# Fitting a minibinder to a periplasmic heavy metal sensor

This site asks a binder to do two kinds of chemistry at once. Aromatic and aliphatic side chains offer surface to bury, but around them stand many arginines, whose charged tips need polar partners or water. The target is a periplasmic heavy metal sensor from unclassified Spirochaetota, and the binder is a three-helix protein of 77 residues.

Target sequence: MLLLAMAAAGASGQAGEDPQVWRKLGLSEEQIDQAQGIFESTQKSVREARAEIDVLRAELRRLLLREPVDMGQVERQLRASLEWEYRLRLAQISRQVQLRRLLGDRDYTRLMEAIRERRRGIREGDAEGDGSGRNGPRR

Starting binder sequence: SKRLLILQMLVSEAIEDVVGNEELLELAWALEDALDRIEALEKSGDDGNEDEIEEALDRVERQFDSFLRQLDRDERR

Co-folded model of the target and the binder:
């Protein structure tokens, strides 16, 4: 049981510490390096968009507290916020497309399965108290 | 680190499952923010930061598991 629980529950938790885990997921060291580059480049865009959205949302809240409300300024701030939300969503989609292209369908499916296995292990652990990885690999 | 990359990929994919759920999306973004801070620590870090990075990754993993629990509860409704 502990070996199976460690294999299922610890797969994500030990992946960065065990070089062999990457090969079990089908990732070569070259793919890992390229995936890191995808995250570095796209996360900069994501952080910028989220920061701009936060600023614009805060400004919109302030505008709505004024008496009277200047609807011209409200419209401009809303439009700017929606433009950054579009950029944010596009950056997120671009990241997923790049990862899928890098990994290929098989390895991308394994990534998605790892998420499902982790969720299953959590559900089984909550219901039974241990054995969180007991049934994860089979689903 | 490779552990950081796996968590980044897992959180990134989980965001696609929670688009349209503001509460869960904000939790997922908080996880991304935490991972960004760990990445910055790794890049600035000398060998003295290793324990701090490991502890931070442990915290993010627990938070990700908590996020997945909330996602499961939300989908069961």
């Amino acid at each position: 049981m502990l070996l199976l629980a460690m294999a299922a529950a610890g797969a994500s938790g030990q992946a960065g510490e065990d070089p062999q885990v990457w090969r079990k997921l089908g990732l070569s060291e070259e793919q890992i390096d390229q995936a890191q580059g995808i995250f570095e480049s796209t996360q900069k865009s994501v952080r910028e968009a989220r920061a701009e959205i936060d600023v614009l949302r805060a400004e919109l809240r302030r505008l709505l507290l004024r008496e009277p409300v200047d609807m011209g300024q409200v419209e401009r701030q809303l439009r700017a916020s929606l433009e950054w939300e579009y950029r944010l969503r596009l950056a997120q989609i671009s990241r997923q497309v790049q990862l899928r292209r890098l990994l290929g369908d098989r390895d991308y499916t394994r990534l998605m399965e790892a998420i499902r296995e982790r969720r299953r292990g959590i559900r089984e652990g909550d219901a039974e108290g241990d054995g969180s990885g007991r049934n994860g690999p089979r689903r | 680190s490779k552990r950081l990359l796996i968590l980044q990929m897992l959180v990134s994919e989980a965001i696609e499952d929670v688009v349209g759920n503001e509460e869960l999306l904000e939790l997922a973004w908080a996880l991304e923010d935490a991972l960004d801070r760990i990445e910055a620590l790794e890049k600035s870090g000398d060998d003295g930061n290793e324990d701090e990075i490991e502890e931070a990754l442990d915290r993010v993993e627990r938070q990700f598991d908590s996020f997945l629990r909330q996602l499961d509860r939300d989908e069961r409704r």

Every structure and every effect on binding described here was computed, and none was measured. Each candidate was made from the best design so far, called the reference, and compared with it. Edits always refer to binder residues.

## Candidate 1: S12R, V19K, F64H

This candidate was expected to be a much weaker binder, and no reliable bound structure emerged. In helix 1, S12 had rested against target F39 and hydrogen bonded to target R95 and Q96, so an arginine there may have brought crowding and repulsion. Loop residue V19 had only grazed target R89, while F64 in helix 3 had leaned on target R118. The three effects could not be separated.

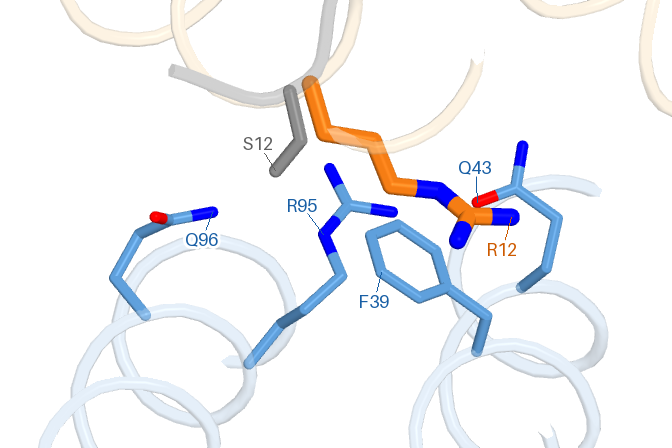
S12R laid onto the reference pose near target F39, Q43, R95 and Q96, with the old side chain gray, the new one orange and target residues blue. Throughout, dashed lines are the polar contacts of just the one model drawn; a bond that most other predictions lack is treated as absent in the text.

## Candidate 2: R3L, E13A, V19P

The prediction was for a much weaker binder, with no dependable placement on the target. Binder R3 and V19 had made only marginal contacts, but E13 in helix 1 had hydrogen bonded to target Y108 and lain against Y108, L111 and M112. Alanine lacks both the reach and the polar group, making E13A a plausible cause, although the proline could also have disturbed the backbone.

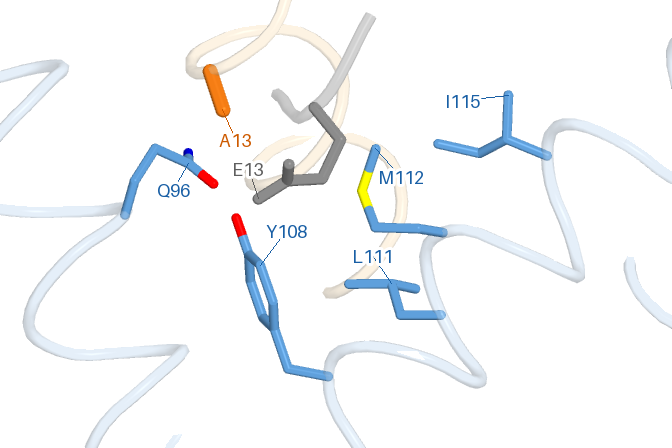
E13A laid onto the reference pose near target Y108, L111 and M112.

## Candidate 3: E16N, E22R

Together these edits were expected to give a stronger binder, and both were carried forward. At binder position 16, a salt bridge to target R89 became a neutral hydrogen bond. Position 22 in helix 2, previously without a consistent partner, now lay against target R57. Arginines can stack despite their shared charge, which may have helped, though neither edit was tested alone. Binder M9 also reached target L99, while binder K2 lost its salt bridge to target E29.

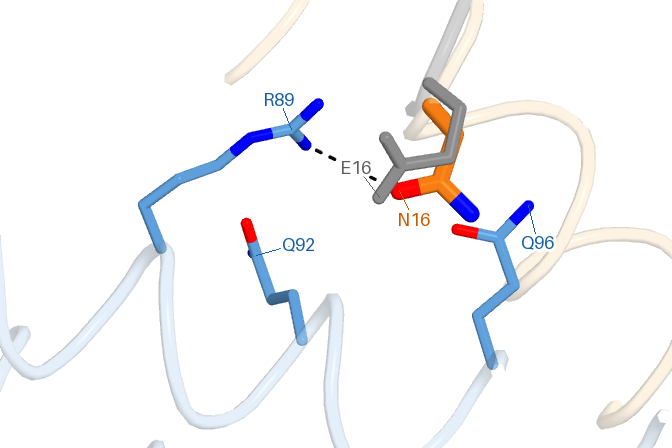
E16N with target R89, Q92 and Q96.

## Candidate 4: N16D, R69K

A weaker binder was expected, so the reference stayed. Binder D16 restored a salt bridge to target R89 and hydrogen bonded to Q96. In helix 3, K69 still touched target I122 but lacked the arginine's salt bridge to target D126. The shorter lysine may have cost more than the aspartate supplied, or the acid may itself have been unhelpful.

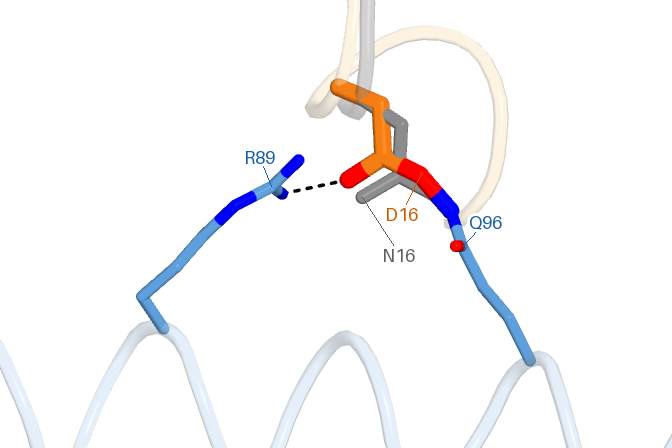
N16D with target R89 and Q96.

## Candidate 5: K2V, W29F, R69H

This combination was expected to be a far weaker binder, and its position on the target was left uncertain. Binder K2 had contacted target I32, W29 in helix 2 had covered target R50 and L88, and R69 had paired with target D126. Each replacement shortened or shrank a contacting side chain, so all three helices may have lost grip at once.

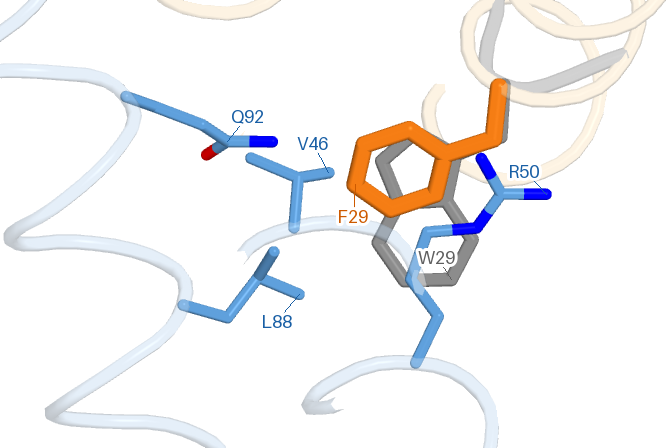
W29F laid onto the reference pose near target V46, R50, L88 and Q92.

## Candidate 6: D72N

This single edit was expected to make a stronger binder and was kept. In helix 3, D72 had formed salt bridges with target R119 and R123. Asparagine hydrogen bonded to both side chains and also to the backbone of R119. An amide can donate a hydrogen bond where a carboxylate cannot, which may explain the gain. A close approach between binder R76 and target R123, both positive, also disappeared.

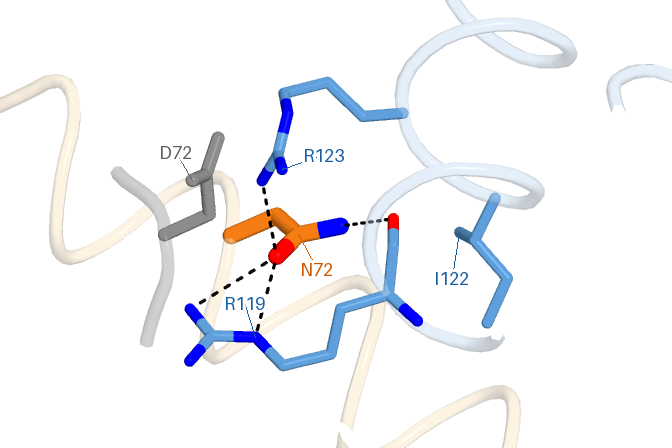
D72N with target R119, I122 and R123.

## Candidate 7: Q8W, M9V, N16Q

The result was expected to be a much weaker binder. Binder W8 added target Q43 to the existing contact with F39, but V9 fell short of target L99, and Q16 lost the asparagine's hydrogen bonds to target R89 and Q96. The binder moved, with L10 leaving target L111 and both E61 and F64 losing packing against target R118. Added bulk beside a shortened hydrophobic residue may have unseated helix 1.

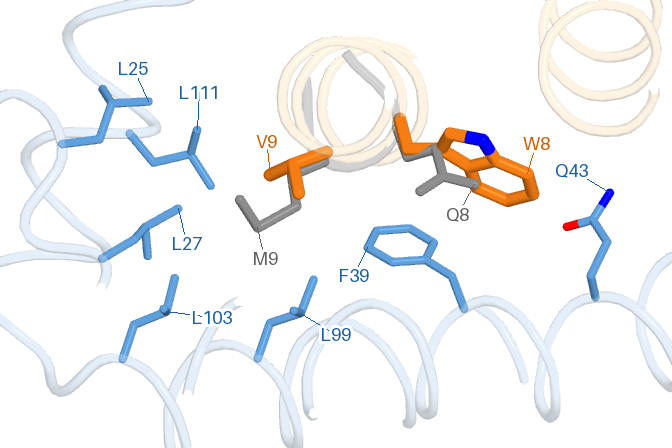
M9V and Q8W with target F39, Q43, L99, L103 and L111.

## Candidate 8: M9A, E32M

These edits yielded what was expected to be a far weaker binder. Binder M9 had spanned target F39, L99 and L111, whereas alanine hardly reached that patch. In helix 2, M32 gave up the glutamate's salt bridge to target R95. The binder settled differently, losing packing against target I32 and Y108. An underfilled pocket and a lost charge pair were both reasonable explanations.

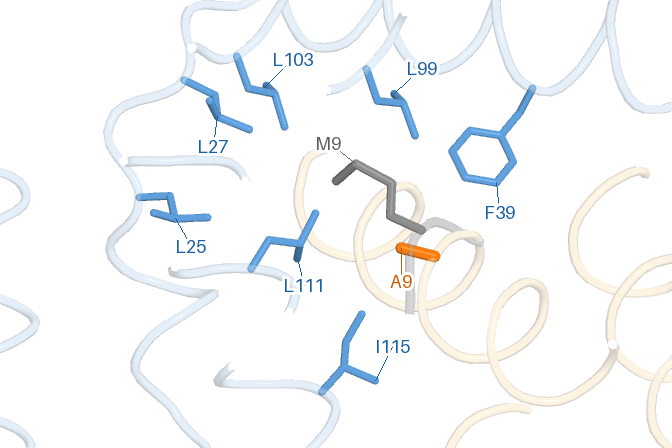
M9A with target F39, L99, L103, L111 and I115.

## Candidate 9: M9V, N72Y

A much weaker binder was predicted. Binder V9 again kept target F39 and L111 but missed L99, while Y72 lay against target R123 without any of the asparagine's hydrogen bonds. The binder was displaced, and its L10 came off target L111. Every shortening of M9 had accompanied a large predicted loss, suggesting that reach mattered, although other edits were always present.

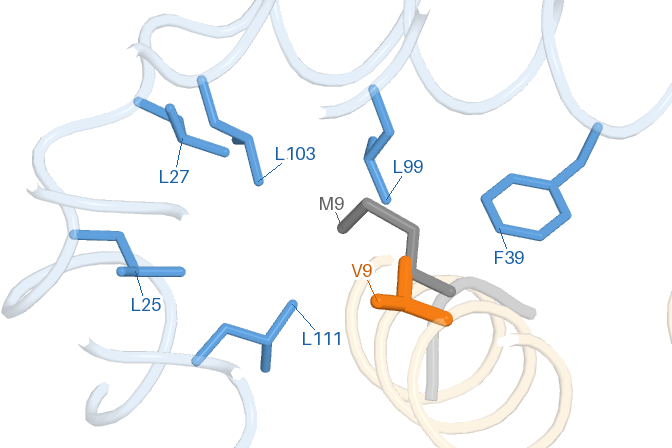
M9V with target F39, L99, L103 and L111.

## Candidate 10: K2L

On its own, this edit was expected to produce a much weaker binder. Leucine touched target W22 and I32 just as lysine had, so the local contacts did not explain the loss. The binder did move, gaining links to target Q36 and R50 while its E13 lost target Y108 and its L10 lost target L111. The damage appeared to lie farther along helix 1.

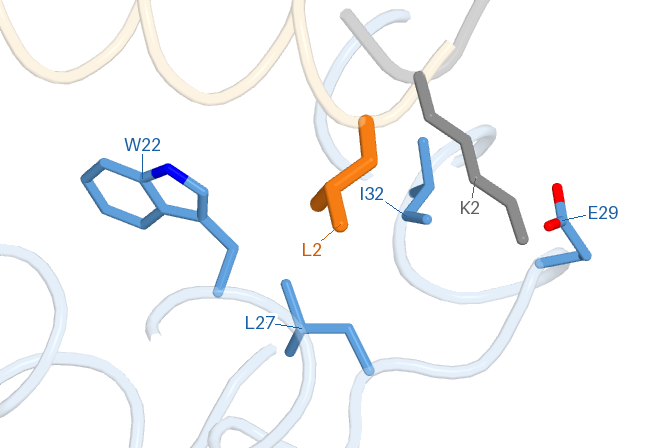
K2L with target W22, L27, E29 and I32.

## Candidate 11: L5I, I6V, N72D

This candidate was expected to bind about as well as the reference and was not adopted. In helix 1, I5 added target Q36 to its contacts with I32, A35 and F39, and V6 touched target L25 as well as W22. Binder D72 regained its salt bridges but lost the backbone hydrogen bond. Since asparagine had been favored there, gains in helix 1 may have offset the reversal.

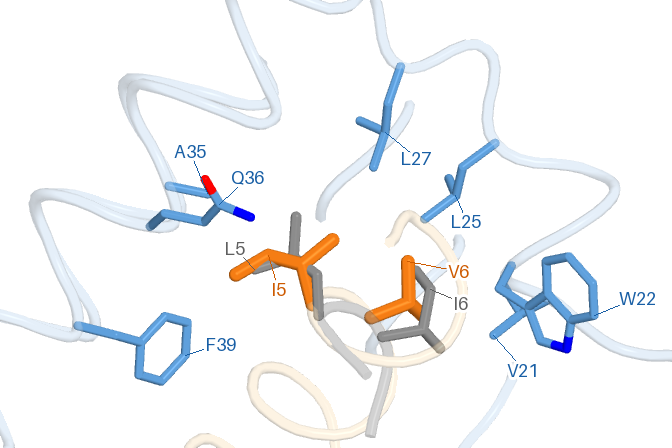
L5I and I6V with target W22, L25, A35, Q36 and F39.

## Candidate 12: L5I, L10M, L31V

The expectation was a stronger binder, and all three edits entered the reference. Binder I5 again added target Q36. Binder M10 kept target I115 and exchanged L111 for W22 and A114, so the long, flexible methionine may have fitted this hydrophobic surface better. Position 31 in helix 2 had no lasting target contact before or after. Binder D33 gained a salt bridge to target R47, while S12 lost its hydrogen bond to target R95. No single edit could be credited.

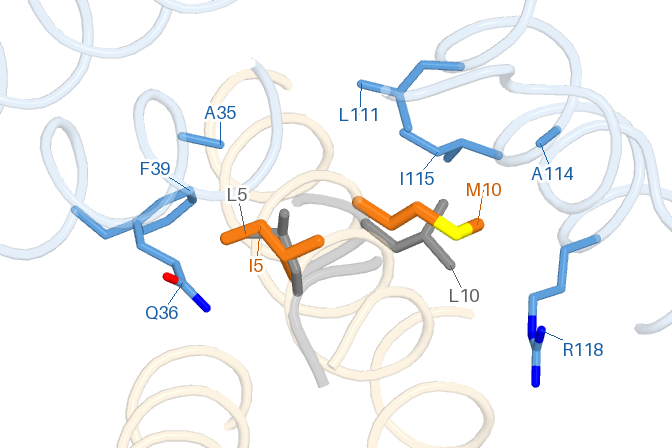
L5I and L10M with target Q36, F39, L111, A114 and I115.

## Candidate 13: D17E, E39L

Predicted binding was essentially unchanged, and the reference stood. Lengthening binder D17 in helix 1 broke its salt bridge to target R119, while L39 in helix 2 only brushed target Q36, where the glutamate had held no regular partner. The bridge seemed dispensable, perhaps because binder N72 and E75 also engaged that arginine.

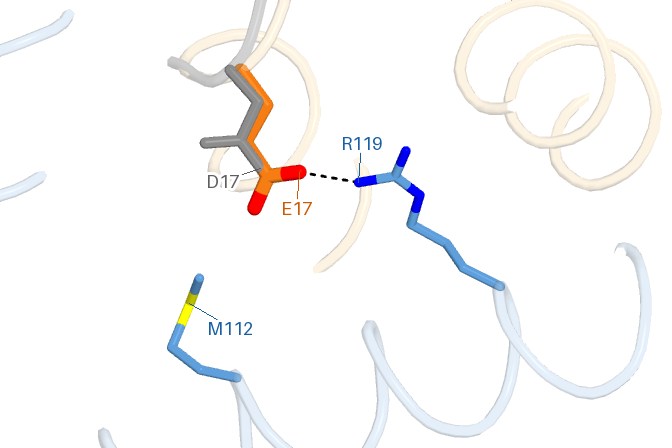
D17E with target M112 and R119.

## Candidate 14: Q8M

The edit was expected to leave binding about the same and was not kept. Methionine lay against target F39 as glutamine had, and binder I6 picked up target L27. Position 8 apparently gained little from being more hydrophobic, since either side chain could offer methylene groups to the ring.

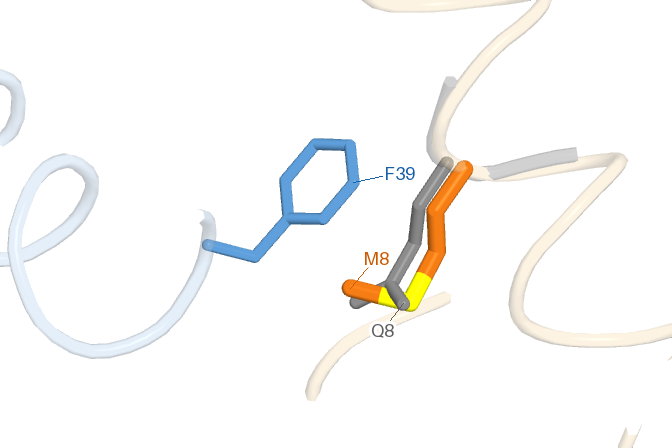
Q8M with target F39.

## Candidate 15: L68A, R69K, L71F

This set of helix 3 edits was expected to give a far weaker binder. Binder L68 had nestled among target R118, R119 and I122, but alanine retained only I122. Binder K69 lost target D126, and F71 touched target R119 as leucine had. The binder repositioned, with E13 losing its packing against target Y108. Arginine stems offer nonpolar surface, and uncovering them may have contributed.

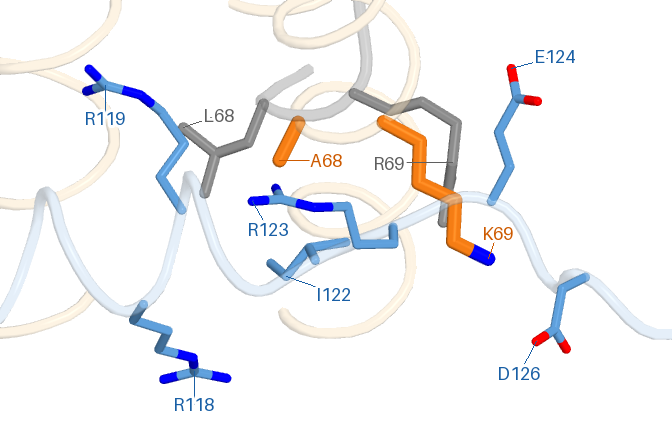
R69K and L68A with target R118, R119, I122, R123 and D126.

## Candidate 16: M10L, R69S, L71Q

Here a weaker binder was expected. Binder L10 regained target L111 but lost A114, S69 scarcely reached target I122 or D126, and Q71 stayed against target R119. Binder D17 also lost its salt bridge. Every replacement of R69 had come with a predicted loss, consistent with a useful bridge to target D126, though none was made alone.

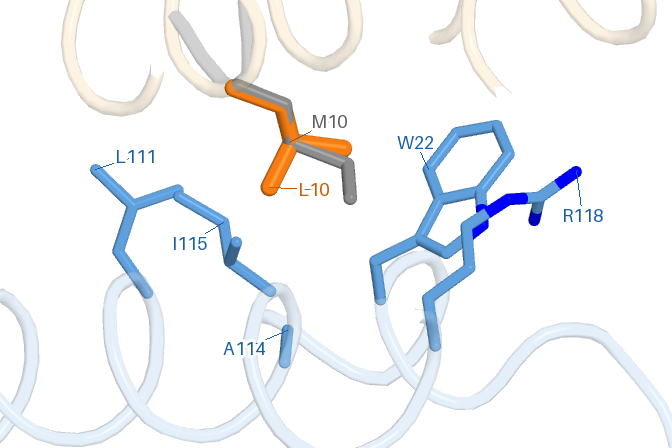
M10L with target W22, L111, A114 and I115.

## Candidate 17: E39L

Taken alone, this edit was expected to make no real difference to binding, and it was dropped. Binder L39 only skimmed target E40, and binder M10 lost its contact with target A114. Position 39 seemed too peripheral for a hydrophobic side chain to bury useful surface.

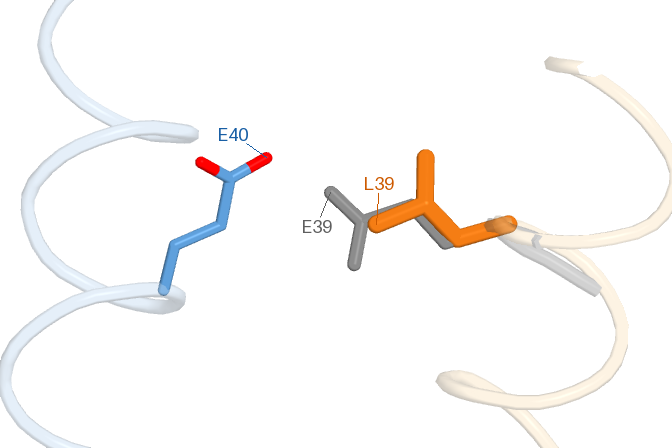
E39L with target E40.

## Candidate 18: D17E, D36N

The pair was expected to bind much like the reference, which was retained. Binder E17 again lost the salt bridge to target R119. In helix 2, N36 gave up the aspartate's hydrogen bond to target Q43 and salt bridge to R47, and binder D33 lost R47 too. These links may have been worth little in competition with water, or the loss was offset as binder R76 moved away from target R123.

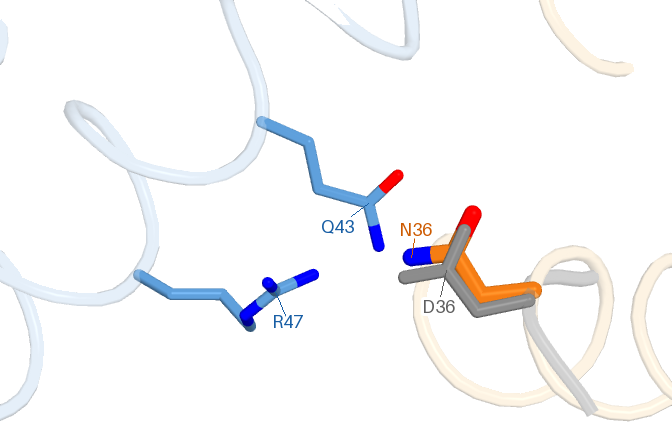
D36N with target Q43 and R47.

## What this target wants from a binder

The best design was candidate 12, carrying L5I, L10M, E16N, E22R, L31V and D72N. It was expected to be a much stronger binder than the starting design, and its interface was modelled with confidence.

Final binder sequence: SKRLIILQMMVSEAINDVVGNRELLELAWAVEDALDRIEALEKSGDDGNEDEIEEALDRVERQFDSFLRQLNRDERR

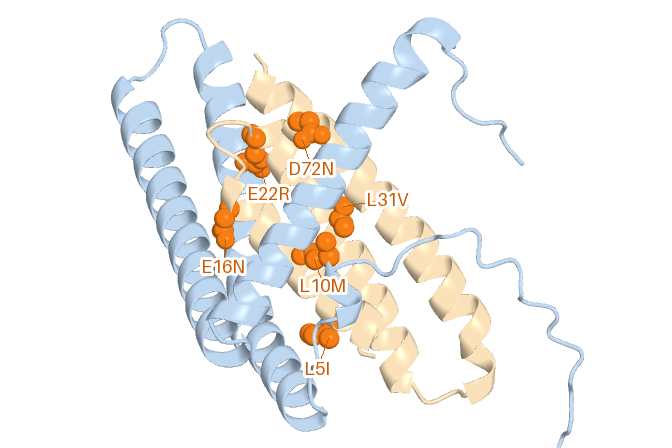
The final complex, with the target pale blue, the binder pale orange and side chains that differ from the start as orange spheres.

In helix 1, the predictions favored hydrophobic side chains with enough reach: I5 against target I32 and F39, M9 among target F39, L99, L103 and L111, and M10 against target W22, A114 and I115. The best design also kept a small S12, E13 bonded to target Y108, and a neutral N16.

Along the target's arginines, the predictions favored mixed chemistry. Binder W29 and L68 covered nonpolar surface, E32 paired with target R95, R69 with target D126, and R22 with target D54 beside R57. The clearest single gain was an amide at binder position 72, able to reach the backbone of target R119.

The predictions argued against leucine at binder position 2 and, less directly because those edits came in groups, against shortening M9, E13, W29, L68 or R69. They gave no reward for Q8M or E39L, and they suggested judging salt bridges individually, since several could be given up at no apparent cost.